The most distinctive residue at this site was an arginine near the start of the target's chain, with four side chains of the starting nanobody gathered around it. The target was a helix-turn-helix domain-containing protein from the Terrabacteria group, possibly just one domain of it. All structures and binding outcomes here were computed, and none was measured.

Target sequence: MSTTMNPEKRRAELAHFLRNRRSRLAPTQVGLPEAGRRRTPGLRREEVATLANVSVTWYTWLEQGRDIKVSVPVLEGIGRCIIVP

Starting nanobody: QVQLVESGGGLVQAGDSLRVSCAGSGFPFAIYNLGWFRQAPGKEREFVASIDITGSTDYADSVRGRFTISRDNAESMMYLQMNSLKPEDTAVYYCAAASFLDLELDDEKNYKYWGQGTQVTVSS

Backbone model:
């Protein structure tokens, strides 16, 4: 039996990590104006989806830990947006 | 343009410690899961350790407790600290990178980018 982390647990940890990163980013860190009222700190899912050029539904599935596939350019777009803005 | 370059290999005696390094360039290092693999002469390449973008690590049973993987995203570096080395650890050590959506990090088929390797030789 392998002692490495199983895929389902790793997927859940990734989803949690992405959500936390999104919640900690100010809009100005990703080229959005710091304007208006925001009820919570961080970026909305729709803002990330727009910046990474994916649907809000697709991005939401990623944050929910679903097993989804993505092209390398989309992956890197998400990474540049919320992992290394 | 993508490169992974290992360094720090060498000849040491059993019981010694050694740190090997992997420098990444040409891709966004922080968004890739990273791994170390090794290949002894005449044997298949085997998983050694991995570290994902969240910082979670995994190790092969043969190195658990002796080896420590780490990454420094600001410097685009990954490290493998190898303590209590044994002759059985003699191998070429490879660093490798997989997308952050690849979840089975002990499977070399999931790694897209590979270094050319650094030799570690442990004499008795």
């Amino acid at each position: 039996m392998s002692t490495t982390m199983n895929p389902e647990k790793r997927r859940a940890e990734l989803a949690h990590f992405l959500r936390n990163r999104r919640s900690r980013l100010a809009p100005t860190q990703v080229g959005l104006p710091e304007a208006g009222r925001r009820r919570t700190p961080g970026l909305r899912r729709e803002e990330v989806a727009t910046l990474a050029n994916v649907s809000v539904t697709w991005y939401t599935w990623l944050e929910q830990g679903r097993d989804i596939k993505v092209s390398v350019p989309v992956l890197e777009g998400i990474g540049r947006c919320i992992i290394v803005p | 343009q993508v490169q992974l370059v290992e360094s720090g290999g060498g000849l040491v005696q059993a019981g010694d410690s050694l740190r090997v390094s992997c420098a990444g360039s040409g891709f966004p290092f922080a968004i890739y899961n990273l791994g170390w693999f090794r290949q002894a002469p005449g044997k298949e390449r085997e998983f050694v350790a991995s570290i994902d973008i969240t910082g979670s690590t995994d190790y092969a049973d043969s190195v658990r407790g002796r080896f420590t993987i780490s990454r420094d995203n600001a410097e685009s570096m990954m490290y493998l600290q190898m303590n209590s080395l044994k002759p059985e650890d003699t191998a070429v050590y490879y660093c490798a990178a997989a997308s952050f959506l690849d979840l089975e990090l002990d499977d070399e088929k999931n790694y897209k980018y590979w270094g050319q390797g650094t030799q570690v030789t442990v004499s008795s």

Numbering runs sequentially along each chain, with no antibody scheme. That arginine, target Arg10, formed salt bridges with binder Asp52 and Asp58 and lay against binder Leu103 and Leu105. Nearby, target Leu14, Phe17, Leu75, Ile78 and Ile83 made a hydrophobic surface that met binder Ile31, Ile53 and Phe100, while target Glu13 and Glu76 offered polar contacts. Each mutant was built from the baseline, meaning the best design up to that point, and compared with it. All mutations were in the binder.

## Mutant 1: position 112

Lys112→Arg, in CDR3, left predicted binding unchanged. The lysine had no consistent contact with the target, and the arginine only grazed target Val72. Exchanging one long cation for another at the rim apparently mattered little, and the starting design remained the baseline.

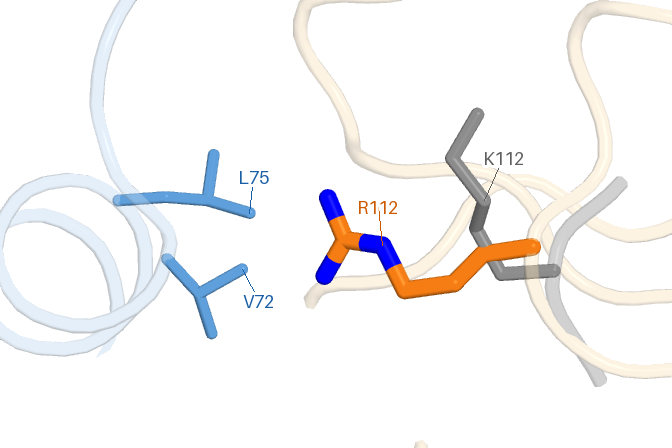
Lys112→Arg near target Val72 and Leu75, with the old side chain in gray, the new one in orange and target residues in blue. Here and below, any dashes link polar atoms that lie close in one sampled model; the description keeps to bonds found in a majority of the models.

## Mutant 2: position 28

Pro28→Thr, in CDR1, was predicted to be tolerated, with no clear gain. Proline rested against target Glu76, whereas threonine hydrogen-bonded to it. Elsewhere, binder Phe47 and Asp106 lost contact with target Thr4. The new bond may have been worth little where water could compete for it, and proline stayed.

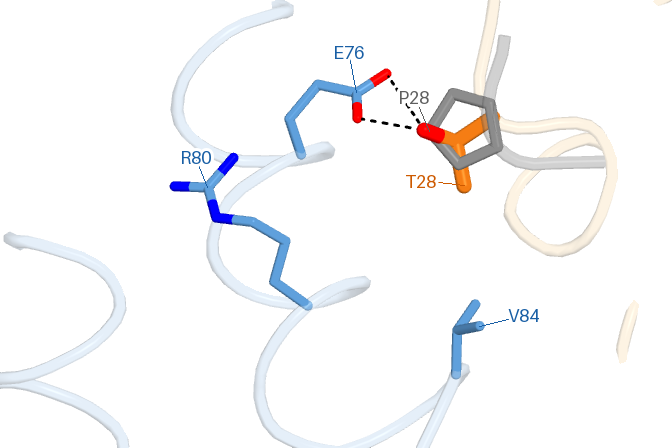
Pro28→Thr with target Glu76, Arg80 and Val84.

## Mutant 3: positions 31, 54 and 103

With Ile31→Leu, Thr54→Val and Leu103→Met, predicted affinity fell sharply. In the baseline, Ile31 covered target Glu76, Gly79 and Ile83, Thr54 met target Phe17, and Leu103 lay along target Pro7, Arg10 and Arg11. The mutant could not be docked with confidence. These were conservative swaps, so exact shape may have mattered, but the loss could not be assigned to any one of them.

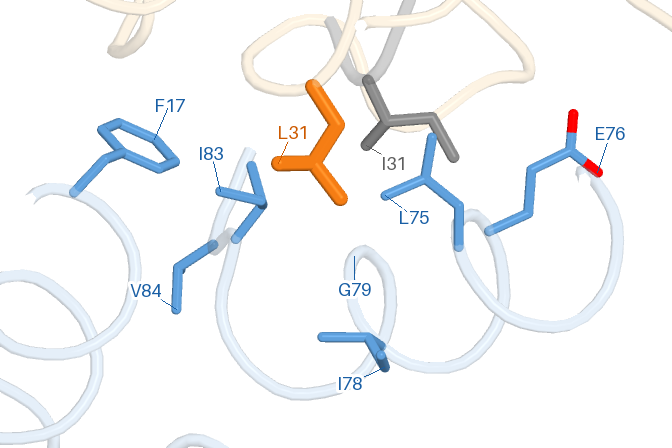
Ile31→Leu among target Phe17, Leu75, Glu76, Gly79 and Ile83.

## Mutant 4: position 103

Leu103→Gln alone was predicted to be damaging. Besides packing against target Pro7, Arg10 and Arg11, the leucine hydrogen-bonded to Arg10 through its backbone. No reliable binding mode emerged for glutamine. Arginine has a hydrocarbon stem beneath its charged tip, so a branched nonpolar side chain probably suited this spot better than an amide.

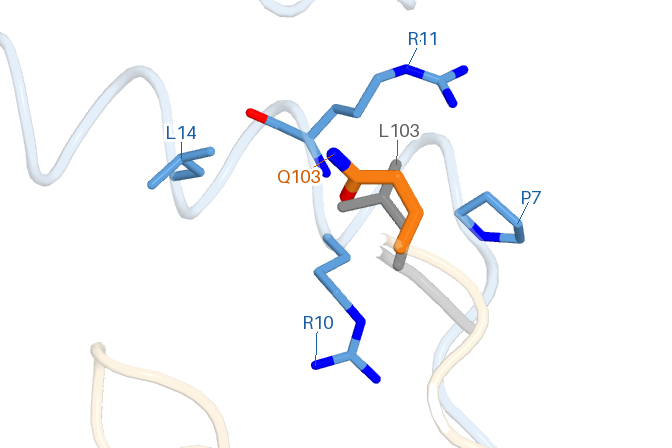
Leu103→Gln beside target Pro7, Arg10, Arg11 and Leu14.

## Mutant 5: positions 52, 101 and 105

The combination of Asp52→Ile, Leu101→Ala and Leu105→Lys scored below the baseline, and its placement was uncertain. It removed a salt bridge to target Arg10, shortened the side chain that covered target Val70 and Leu75, and put a positive charge where leucine had leaned on Arg10. Any of these could have contributed.

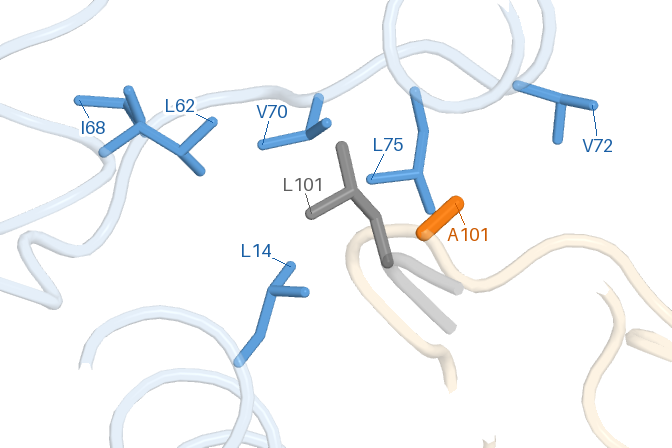
Leu101→Ala with target residues including Val70, Val72 and Leu75.

## Mutant 6: positions 31, 100 and 103

Predicted binding was greatly reduced by Ile31→Asn, Phe100→Leu and Leu103→Glu. Phe100 had been seated among target Leu14, Leu75, Ile78 and Ile83, with the other two residues supplying further nonpolar contacts. The mutant had no dependable pose. Shrinking the aromatic residue while making two aliphatic ones polar plausibly took away too much hydrophobic surface.

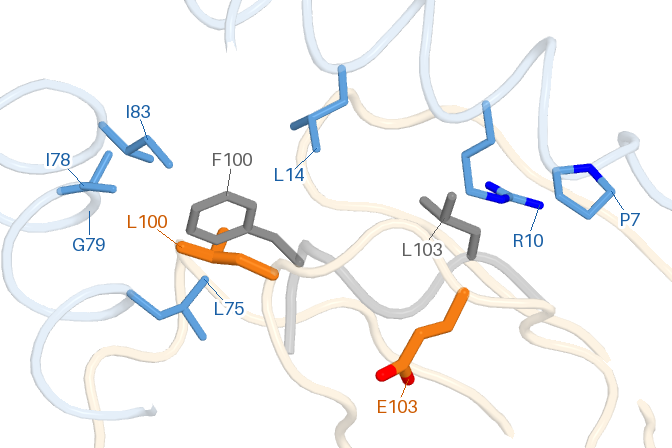
Leu103→Glu and Phe100→Leu, laid onto the earlier design's pose, with target Arg10, Leu14, Leu75 and Ile83.

## Mutant 7: positions 53, 56 and 58

Ile53→Leu, Ser56→Asp and Asp58→Asn, all in CDR2, together scored far below the baseline. Ile53 had contacted target Leu14 and Phe17, and Ser56 had hydrogen-bonded to target Glu13. Asp58 had paired with target Arg10 and bonded to the backbone of target Met5. No convincing complex was obtained, but moving a negative charge away from an arginine and toward a glutamate would be expected to hurt.

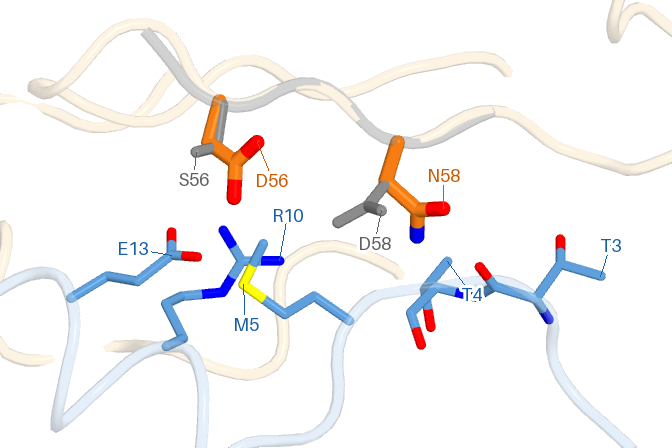
Asp58→Asn and Ser56→Asp, laid onto the earlier design's pose, near target Met5, Arg10 and Glu13.

## Mutant 8: positions 32, 58 and 106

Tyr32→Ile, Asp58→Tyr and Asp106→Val were predicted to be severely damaging as a set. They eliminated the groups that hydrogen-bonded to target Glu76 and formed one of the salt bridges to target Arg10, and altered a residue touching target Thr4. Losing polar partners at both ends of the site was a possible cause, though the new contacts could not be modelled reliably.

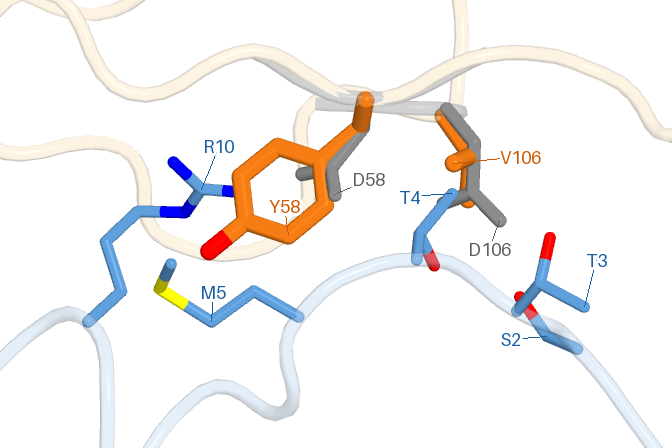
Asp58→Tyr and Asp106→Val, laid onto the earlier design's pose, near target Thr4, Met5 and Arg10.

## Mutant 9: positions 30, 56 and 99

With Ala30→Ile, Ser56→Met and Ser99→Thr, predicted affinity rose. Ile30 packed against target Ile83 and Val84, which alanine had only brushed. Met56 traded serine's hydrogen bond to target Glu13 for packing against Glu13 and Met5, and Thr99 kept the contact with target Leu75.

Binder Asp52 also no longer sat close to the like-charged Glu13, although binder Phe47 and Leu101 lost their respective contacts with target Thr4 and Val70. Extra nonpolar coverage may explain the shared gain. This mutant became the baseline.

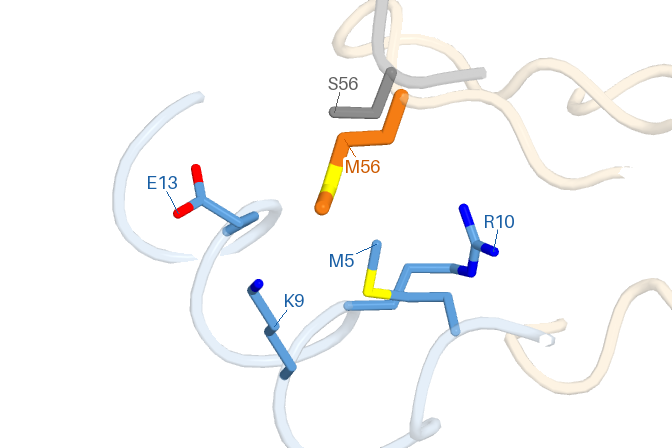
Ser56→Met with target Met5, Lys9, Arg10 and Glu13.

## Mutant 10: positions 102, 107 and 112

Asp102→Asn, Asp107→Asn and Lys112→Arg, all in CDR3, were jointly predicted to be advantageous. Positions 102 and 107 made no lasting target contact before or after. Arg112 lay against target Val72, as lysine did in this baseline. Binder Thr99 gained contact with Val72, and binder Asp61 with target Thr3.

The mutated side chains' contacts did not explain the result. Lys112→Arg had been neutral in the starting design, so removing two negative charges may have helped, but this was not isolated. All three were carried forward.

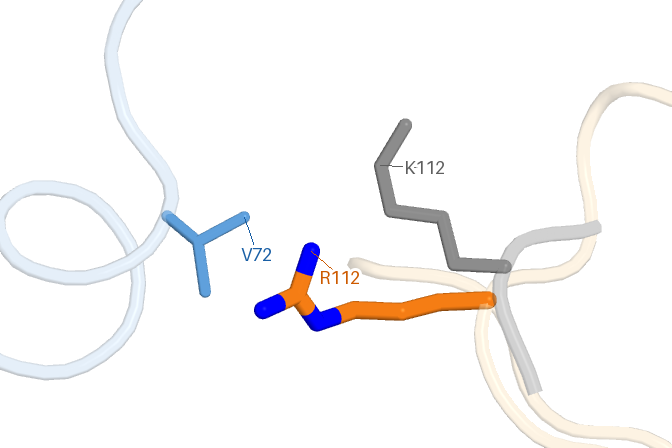
Lys112→Arg beside target Val72.

## Mutant 11: position 57

Predicted binding was improved by Thr57→Ile in CDR2. Threonine had been at the edge of contact with target Met5 and Arg10, and isoleucine made no persistent contact, so the effect was probably indirect. Neighboring Met56 shifted from target Met5 and Glu13 onto Lys9 and Arg10. Binder Asp106 picked up target Met5, while binder Asp58 lost target Thr4. Ile57 joined the baseline.

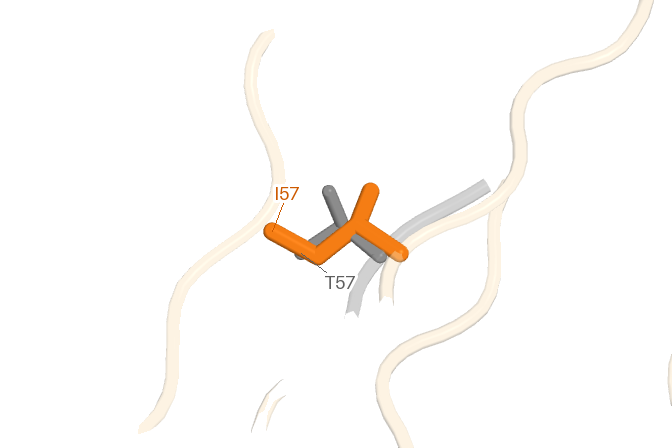
Thr57→Ile, with no target residue close enough to be drawn.

## Mutant 12: position 56

The reversion Met56→Ser scored below the baseline. Serine recovered its hydrogen bond to target Glu13 but gave up the packing against target Lys9 and Arg10. Binder Asp52 again sat near Glu13, and binder Leu103 and Leu105 lost part of their hold around Arg10. Covering the stems of those basic residues seemed to be worth more than the hydrogen bond, and methionine was retained.

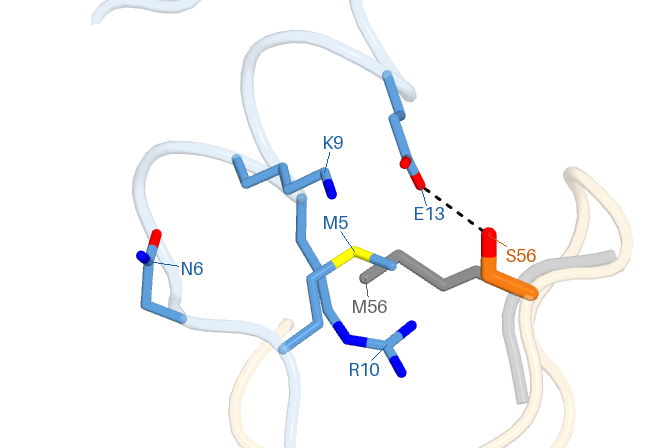
Met56→Ser near target Lys9, Arg10 and Glu13.

## Mutant 13: positions 30, 52 and 103

Predicted affinity fell steeply with Ile30→Val, Asp52→Leu and Leu103→Arg, and no trustworthy pose was found. By now Ile30 only skimmed target Ile83 and Val84, making the other two mutations likelier suspects. One deleted a salt bridge to target Arg10, and the other brought a positive charge to where leucine had met target Arg10 and Arg11.

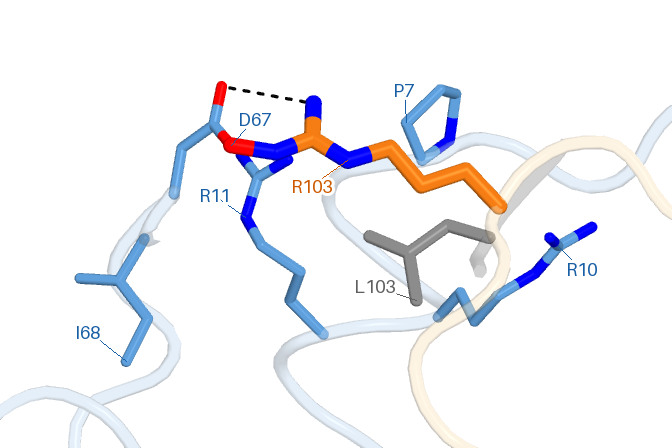
Leu103→Arg with target Pro7, Arg10, Arg11, Asp67 and Ile68.

## Mutant 14: position 32

Tyr32→His reduced predicted binding. Tyrosine both packed against target Glu76 and hydrogen-bonded to it, whereas histidine held no stable contact, probably because it was too short. Binder Thr99 also lost target Leu75, and a new contact between binder Ile30 and target Val84 did not compensate. Tyrosine stayed.

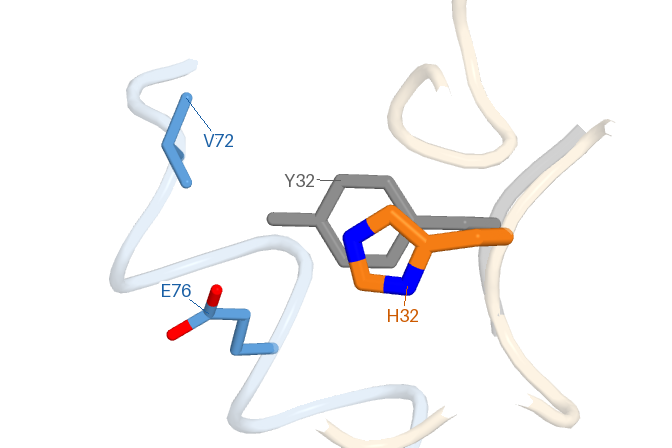
Tyr32→His near target Val72 and Glu76.

## Mutant 15: position 100

Phe100→Glu on its own scored far below the baseline. The ring had been nestled among target Leu14, Leu75 and Ile83, and the glutamate mutant could not be placed confidently. The likely reason was the loss of a large nonpolar group, compounded by the cost of burying a charge among aliphatic side chains.

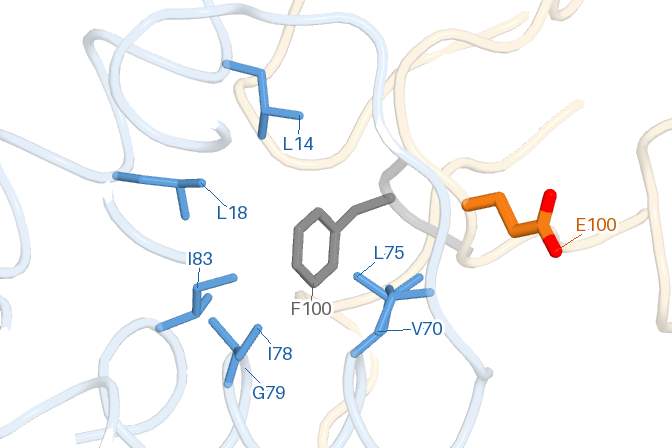
Phe100→Glu, laid onto the earlier design's pose, among target Leu14, Leu75, Ile78 and Ile83.

## Mutant 16: position 50

Ser50→Asn, in CDR2, was predicted to be tolerated without improving anything overall. Serine had hardly reached target Met5, while asparagine hydrogen-bonded to target Arg10. However, binder Asp58 lost its salt bridge to Arg10, and binder Leu103 lost its backbone bond to Arg10 and its contact with target Pro7. Despite some added packing elsewhere, the arginine seemed merely to exchange partners. The baseline kept serine.

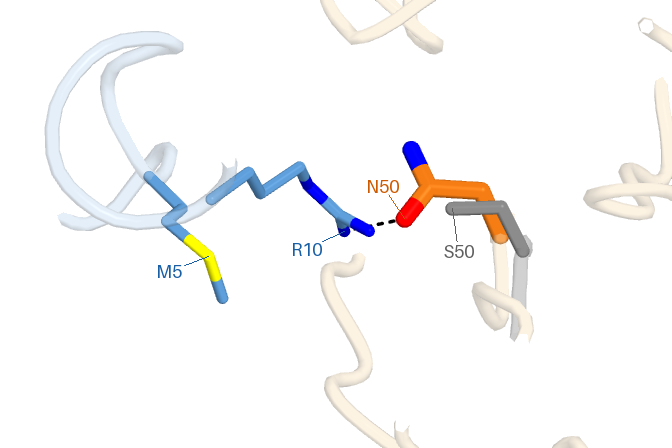
Ser50→Asn with target Met5 and Arg10.

## Mutant 17: positions 52, 99 and 100

Together, Asp52→Glu, Thr99→Ser and Phe100→Tyr were predicted to be strongly damaging. Glu52 preserved the salt bridge to target Arg10. Tyr100 kept the ring's contacts, added target Leu18 and hydrogen-bonded to the backbone of target Leu75.

Ser99, though, scarcely reached target Val72 and Leu75, which threonine had packed against. Binder Leu103 also lost target Pro7 and its backbone bond to Arg10, and binder Met56 lost target Lys9. The longer side chains may have disturbed the fit, but the contacts did not fully account for so large a drop.

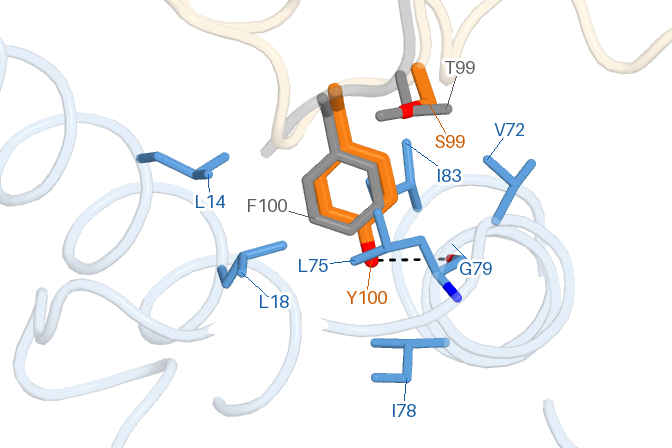
Phe100→Tyr and Thr99→Ser with target Leu14, Leu18, Val72, Leu75 and Ile83.

## Mutant 18: positions 31, 32 and 103

Ile31→Val, Tyr32→Phe and Leu103→Glu lowered predicted affinity by a wide margin and left the pose unresolved. They trimmed the residue covering target Gly79 and Ile83, removed the hydroxyl that could bond to target Glu76, and replaced the leucine against target Pro7, Arg10 and Arg11. Even beside two arginines, glutamate did not rescue the combination.

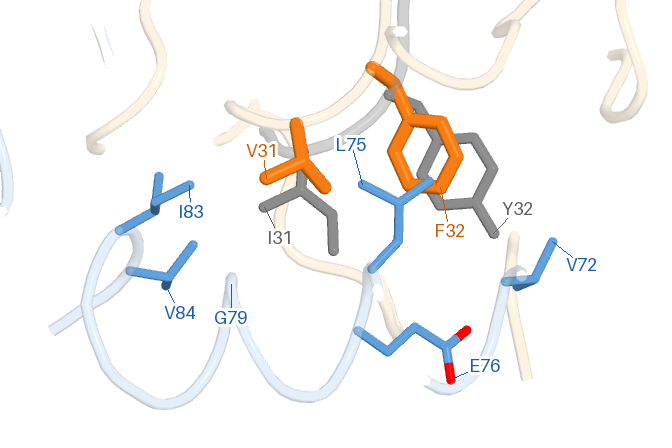
Ile31→Val and Tyr32→Phe near target Glu76, Gly79 and Ile83.

## The final design and the target's preferences

Mutant 11 was the best design overall, carrying Ala30→Ile, Ser56→Met, Thr57→Ile, Ser99→Thr, Asp102→Asn, Asp107→Asn and Lys112→Arg. It scored far above the starting nanobody, although its predicted interface was only moderately confident.

Final sequence: QVQLVESGGGLVQAGDSLRVSCAGSGFPFIIYNLGWFRQAPGKEREFVASIDITGMIDYADSVRGRFTISRDNAESMMYLQMNSLKPEDTAVYYCAAATFLNLELDNEKNYRYWGQGTQVTVSS

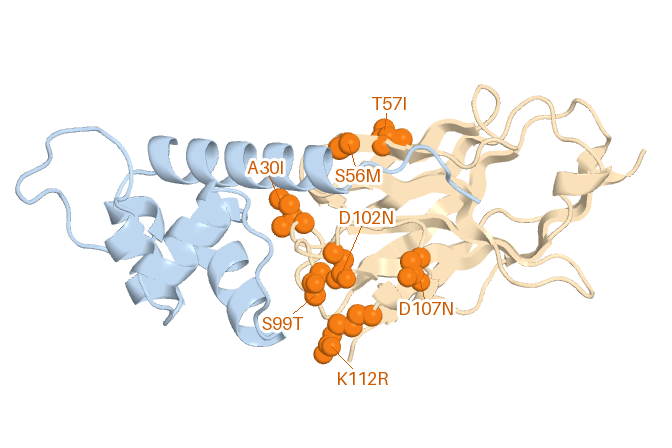
The whole final complex, with the target in pale blue, the binder in pale orange and side chains that differ from the start as orange spheres.

The predictions favored nonpolar packing across this site, with a few well-placed polar partners. Single mutations gave the clearest support to phenylalanine at binder position 100 among target Leu14, Leu75 and Ile83, leucine at 103 and methionine at 56 around target Arg10, and tyrosine at 32 reaching target Glu76. Isoleucine at 57 also helped, apparently indirectly.

Support was weaker for binder Asp52 and Asp58 as partners of Arg10, and for Ile31 and Ile53 on the hydrophobic surface, because these were only changed in combinations. Likewise, Thr99 and the neutral residues at 102 and 107 came as parts of favorable sets.

The predictions argued against a charge at binder position 100, a polar side chain at 103, a shorter residue at 32, and probably a positive charge next to target Arg10. Extra hydrogen bonds at 28 and 50 brought no predicted gain, and even conservative swaps were risky when several interface residues changed together.